# Binding a leucine-rich repeat domain along its exposed strand

The binder covers a strand near the target's N-terminus, together with the neighbouring loops and helices, a surface that mixes hydrophobic and charged side chains. The target is an F-box/LRR-repeat protein 15/At3g58940/PEG3-like LRR domain-containing protein from Solanoideae, possibly just one domain of it.

Target sequence: MKIVVDNVMERYRKEKIPIEKFELGTMSSRDNYVSSRVFPWIDKCLDIAIQNGVKDLVLTLRSYQLPIFTIFAAKSLRELVVWGCTSMPVSLSSGVVNCNSLRKLSLSDVKLDENMLQTLLNGCPMIVSFILKCCSGLKKIELLNLQKIRSVSIKTHKMQRLNIQAPTLEHLFYSGFSEELDVVECQNLKSLELSDVYISAKTMSMLHVLIS

Starting 67-residue minibinder: SNPLQVFYARIRKEGQPASEGGYEQAFPYSPDATPEQIKKAQEIIEKYKDDWDKLVEAIEEYLEELN

Backbone model:
């Protein structure tokens, strides 16, 4: 199974070849899950990519337990795109996320923990683009300290609260049900798209202020 | 039995475009893949290496034959 990829990855490791982009995933969308027997092999591939300065990382690995603190310790990581992984358990809260290089974070069909998501967002202040699609395990999302954020796209089934306070934000897409939607101090907002949302009187008042 | 899974791995070297050899690709297989399954999957990959959509479709068809 791993021999062909191990030969390529080991050559990169041994020769210290810098990596621009690394993609790892299953060929078929019909695959139900990645076997836990391959998790150590995936971990090893990620370790090599990070050691070799990977900038763009794309993972399509259903059920793989994403090693959040290992990935976000990568000093060169610029873009992260994840499909179908599962976040590390909350009990791994002893790690610190401090990633100033990350510009794009895209999470699709990921089982998340809201405390873990906030830890990631607080640790990655230079994100320009944030995409969250069909993730589970979230009741609230707060985007408060993203100094360079320009684009936010969120598609969820249900939430209690979405709070966005981002003076640099230019584009916001939101689809889903949220009991509270607060978009405040977004003076540079150029485009706002709300799809399939429940509209309350509070939401209508907020939209009037933003559009004006 | 555990079903066969076919993975893809793609690596781009820093500072080289893919058209100048800055790009490598491999297709690892799940641990329980037999030599016969690996050989068949390799034949499919070689046949369709220039068309990702057809490659995925052909791999999915083979995986269904194994079930």

All structures and outcomes here are computed predictions, not measurements. Each variant is compared with its parent, the best design so far.

## 1. What does F7W do in the binder's first strand?

It brings a predicted loss. Phe7 lies against the target's Met1, Gly25, Thr26, Val34 and Leu61. Tryptophan leaves Met1 and adds Leu24, Val38, Trp41 and Ile42, while binder Pro28 loses Trp41. The larger ring may disturb neighbouring packing. The edit is dropped.

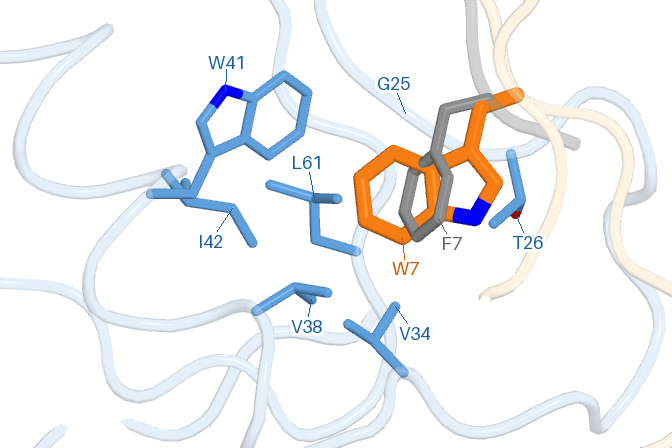
F7W near target Val34, Val38 and Trp41, with the old side chain gray, the new one orange and target residues blue. In every panel, a dashed line is a polar contact in that particular model; only those that persist from model to model count as bonds in the text.

## 2. How does D32N/V56K fare?

It ranks better and becomes the parent. The binder's loop gives up Asp32's salt bridge to target Arg37, but in the second helix Lys56 rests against target Met27, which valine only grazed. Lysine's long hydrocarbon stem may help, though neither edit is tested alone.

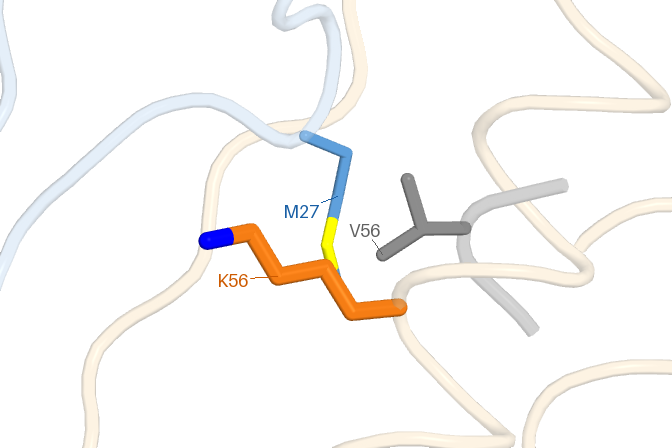
V56K beside target Met27.

## 3. What comes of A9W/P28S, one edit in each strand?

The pair is predicted to be tolerated, and the parent stays. Trp9 keeps alanine's contact with target Phe22 and adds Leu24 and Trp41, while the small, polar Ser28 loses proline's contact with Trp41. The two effects may cancel.

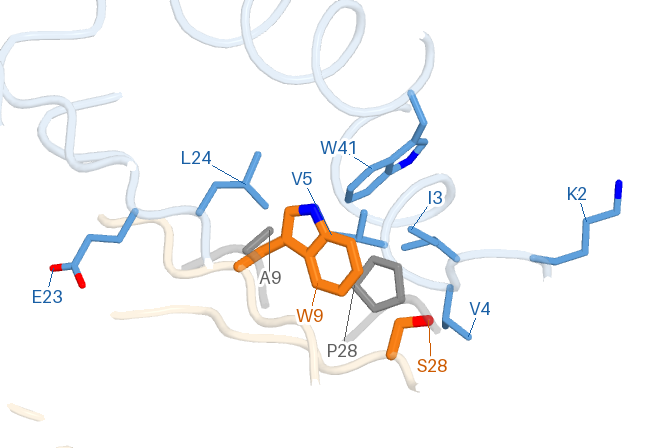
A9W/P28S near target Ile3, Val4, Leu24 and Trp41.

## 4. Does N67Q matter at the binder's C-terminus?

Predicted binding is essentially unchanged, and the edit is set aside. Asn67 has no lasting target contact, and the slightly longer glutamine only brushes target Arg30.

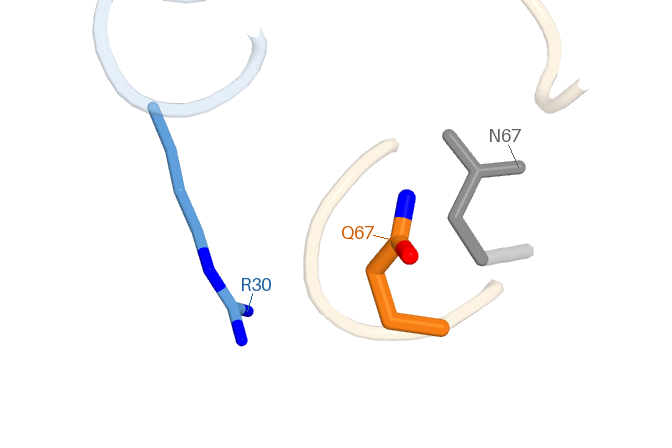
N67Q near target Arg30.

## 5. What happens with F27I in the second strand?

Predicted binding is weaker, so Phe27 stays. Its ring lies against target Met27, whereas isoleucine touches Lys2 and Trp41 instead. Aromatic rings pair well with methionine, and a shorter, branched side chain probably cannot fill that role.

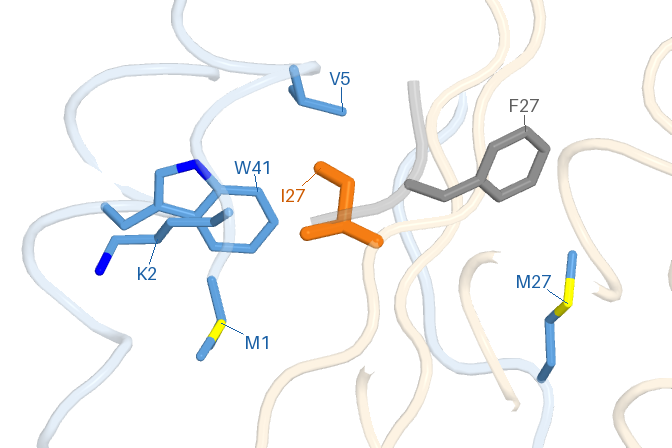
F27I among target Lys2, Met27 and Trp41.

## 6. How does F7H/L63F compare?

It ranks far worse and is discarded. His7 gains a hydrogen bond to target Thr26 and keeps Val38 and Trp41, but loses Val34. In the second helix, Phe63 lacks even leucine's faint contact with target Met27 and Ser28. A polar ring may suit position 7's hydrophobic surroundings poorly, although either edit could be responsible.

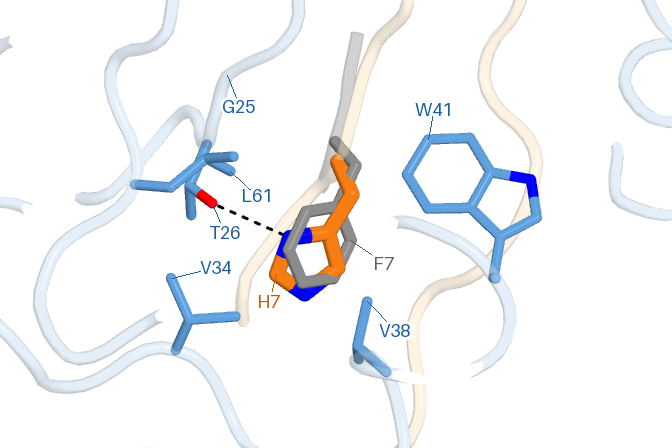
F7H near target Thr26, Val34, Val38 and Trp41.

## 7. What is the effect of Y8F/E60H?

The variant is less likely to bind, by the model, and is dropped. Tyr8, in the first strand, lies along target residues Glu23 to Met27. Phenylalanine keeps the backbone hydrogen bond to Gly25, but its side chain retains only Met27. Helix residue 60 also draws back from Met27, so the missing hydroxyl is just one possible cause.

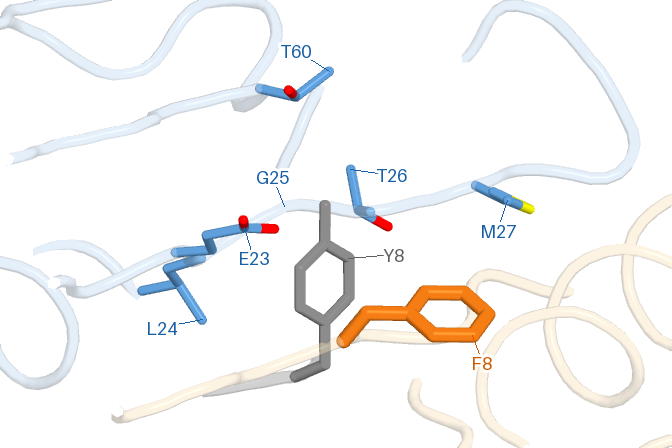
Y8F beside the target stretch from Glu23 to Met27.

## 8. What does R10I do in the first strand?

It is predicted to be damaging, so Arg10 stays. Isoleucine keeps the backbone hydrogen bond and packing with target Glu23, but cannot form arginine's salt bridge to it. The binder also shifts, which suggests that the charge pair helps position the strand.

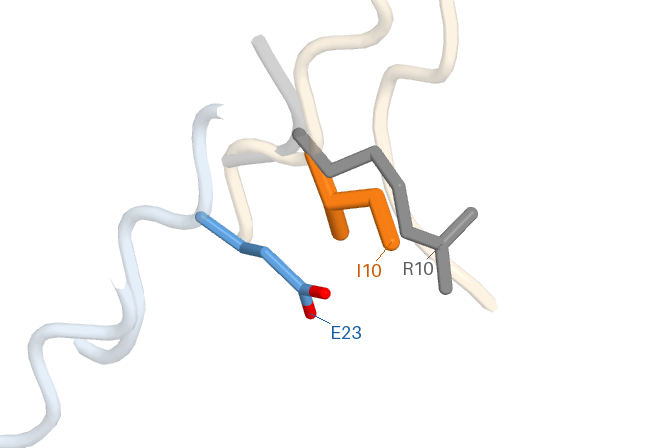
R10I beside target Glu23.

## 9. How does Y8N/E14I turn out?

It ranks worse and is not kept. Asn8 preserves the backbone bond to target Gly25 but none of tyrosine's packing. In the following loop, Ile14 adds packing on target Ile19 and Glu20, losing both a salt bridge to Lys55 and a like-charge approach to Glu20. Tyrosine's broad contact may be missed, but the edits are not separated.

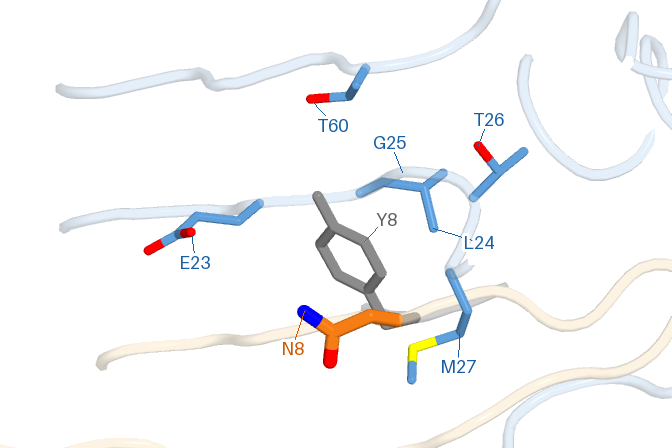
Y8N near target Glu23, Gly25 and Met27.

## 10. What follows from E60K/E64Y in the second helix?

The model sees little difference, and the parent stands. Lys60 touches target Met27 as glutamate did, suggesting that the stem matters more than the charge. Tyr64 gives up a salt bridge to target Arg30, which seems dispensable in this combination.

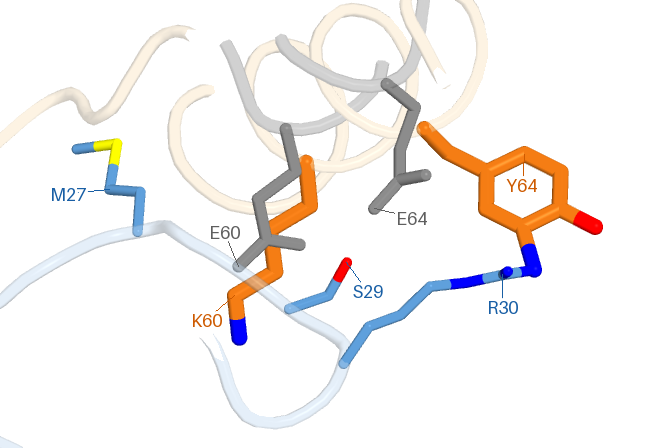
E60K/E64Y near target Met27, Ser29 and Arg30.

## 11. What about E24R in the second strand?

The result is a predicted loss, and Glu24 is retained. Glutamate forms a salt bridge with target Arg11, and both hydrogen-bonds to and lies against Tyr12. Arginine makes no stable target contact, plausibly because Arg11 repels it.

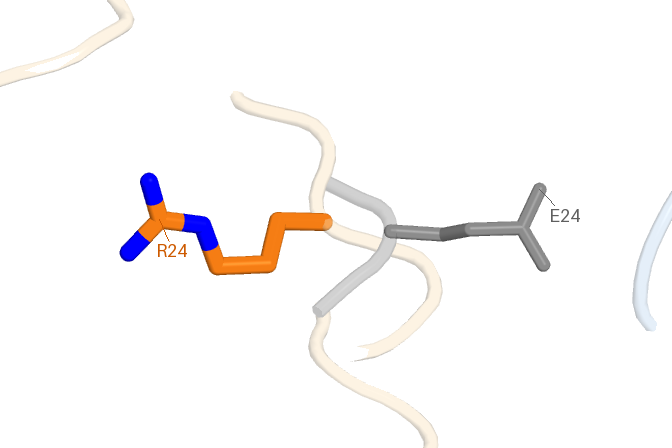
E24R, with the old binder laid onto the new pose and no target residue close enough to draw.

## 12. How does P28K fare in the same strand?

It is predicted to be advantageous and is carried forward. Lysine lies against target Trp41, as proline did, while binder Ala9 newly reaches Trp41 and Pro31 reaches target Arg37. Replacing rigid proline may let the strand settle, and lysine's stem suits an aromatic face.

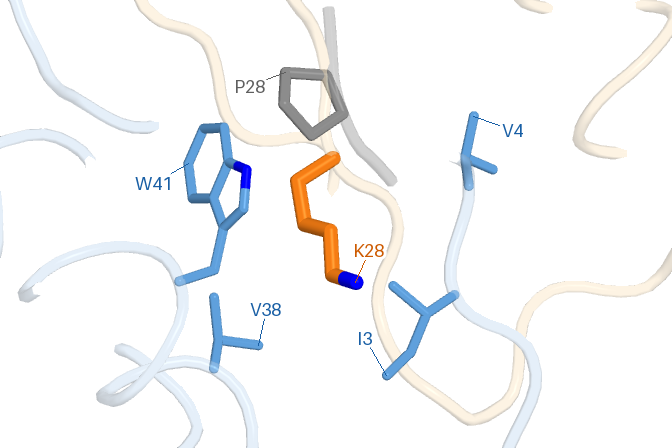
P28K near target Val38 and Trp41.

## 13. What does Y23R/K56Y change?

It ranks about level with the parent and is set aside. Loop residue Arg23 gains a salt bridge to target Glu23, but approaches the like-charged Lys21. Tyr56 maintains contact with target Met27 and hydrogen-bonds to the backbone of Thr26 and Ser28. Repulsion may offset these additions.

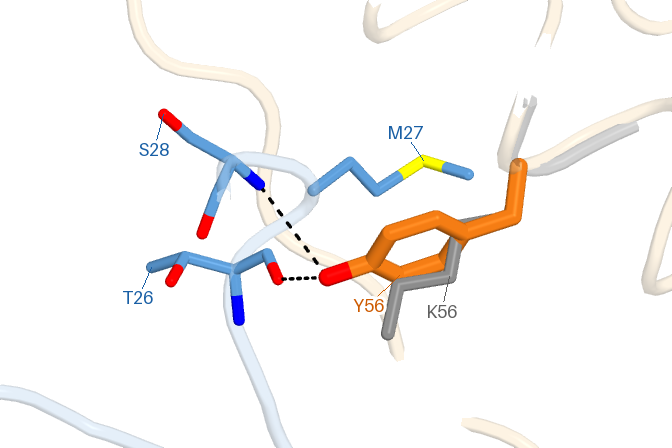
K56Y beside target Thr26, Met27 and Ser28.

## 14. What comes of A18D/N67Q?

It gives a predicted gain and becomes the parent. Loop position 18 has no lasting target contact before or after, and Gln67 only skims target Ser29 and Asn32. N67Q alone was neutral in an earlier parent, which hints at an indirect role for Asp18, but the contacts do not explain the gain.

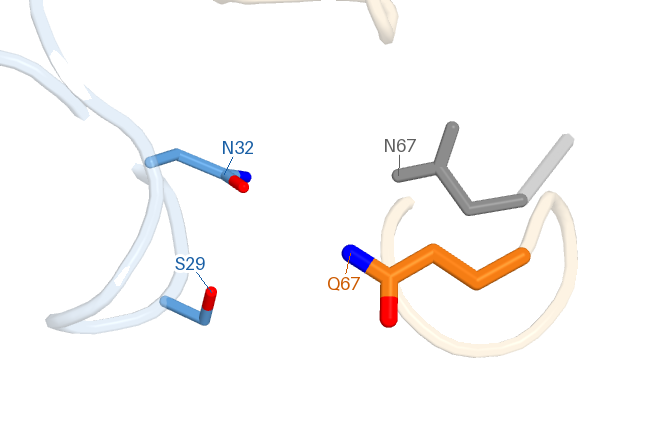
N67Q near target Ser29 and Asn32.

## 15. How does V6M/F27K do across the two strands?

Predicted binding is much weaker, and both edits are dropped. Met6 keeps valine's backbone bond and packing with target Met27. Lys27 loses phenylalanine's contact with Met27 and its backbone hydrogen bonds to target Ile3 and Val5. Given F27I, the missing ring is the likelier cause, though V6M may contribute.

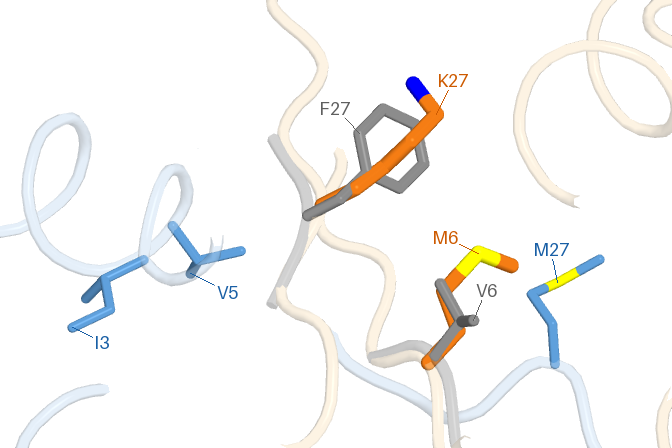
V6M/F27K near target Ile3, Val5 and Met27.

## 16. What happens with I59W in the second helix?

It ranks worse, so Ile59 stays. Both side chains touch target Met27, but with tryptophan, binder Glu60 leaves Met27 and hydrogen-bonds to the backbone of target Ser29. The bulky ring may crowd the residues around the methionine.

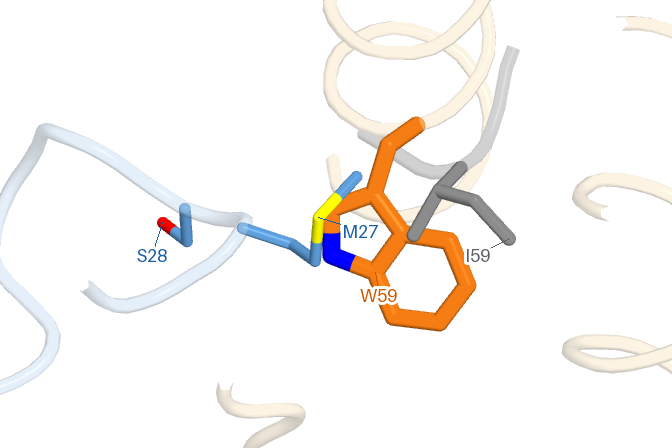
I59W near target Met27 and Ser28.

## What does this target want from a binder?

The best design is variant 14, carrying A18D/P28K/D32N/V56K/N67Q. It ranks far better than the start, with a confidently predicted interface.

Final sequence: SNPLQVFYARIRKEGQPDSEGGYEQAFKYSPNATPEQIKKAQEIIEKYKDDWDKLKEAIEEYLEELQ

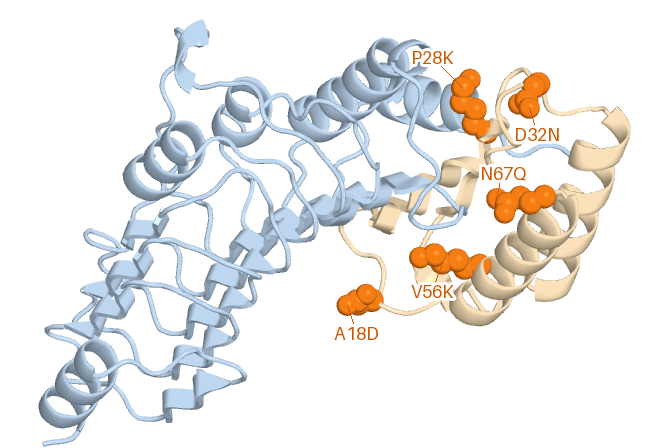
The final complex, with the target pale blue, the binder pale orange and side chains that differ from the start as orange spheres.

The predictions favor a binder whose residues 6 to 14 form backbone hydrogen bonds along target residues Pro18 to Met27, while position 27 pairs with target Ile3 and Val5. They favor phenylalanine at 7 against target Val34, Val38, Trp41 and Leu61, and tyrosine at 8 along the target strand. Target Met27 is best enclosed by binder Val6, Tyr8, Phe27 and the second helix, including Trp52, Leu55, Lys56 and Ile59.

The preferred charges are binder Arg10 facing target Glu23, and binder Glu24 facing target Arg11. Lysine is favored at 28, where in the final model it lies on target Val5 and Trp41 and forms a salt bridge with Asp6.

The predictions argue against extra bulk at 7 or 59, removing the ring at 27, losing the charge at 10 or reversing it at 24. Paired edits also caution against histidine at 7 and against replacing Tyr8.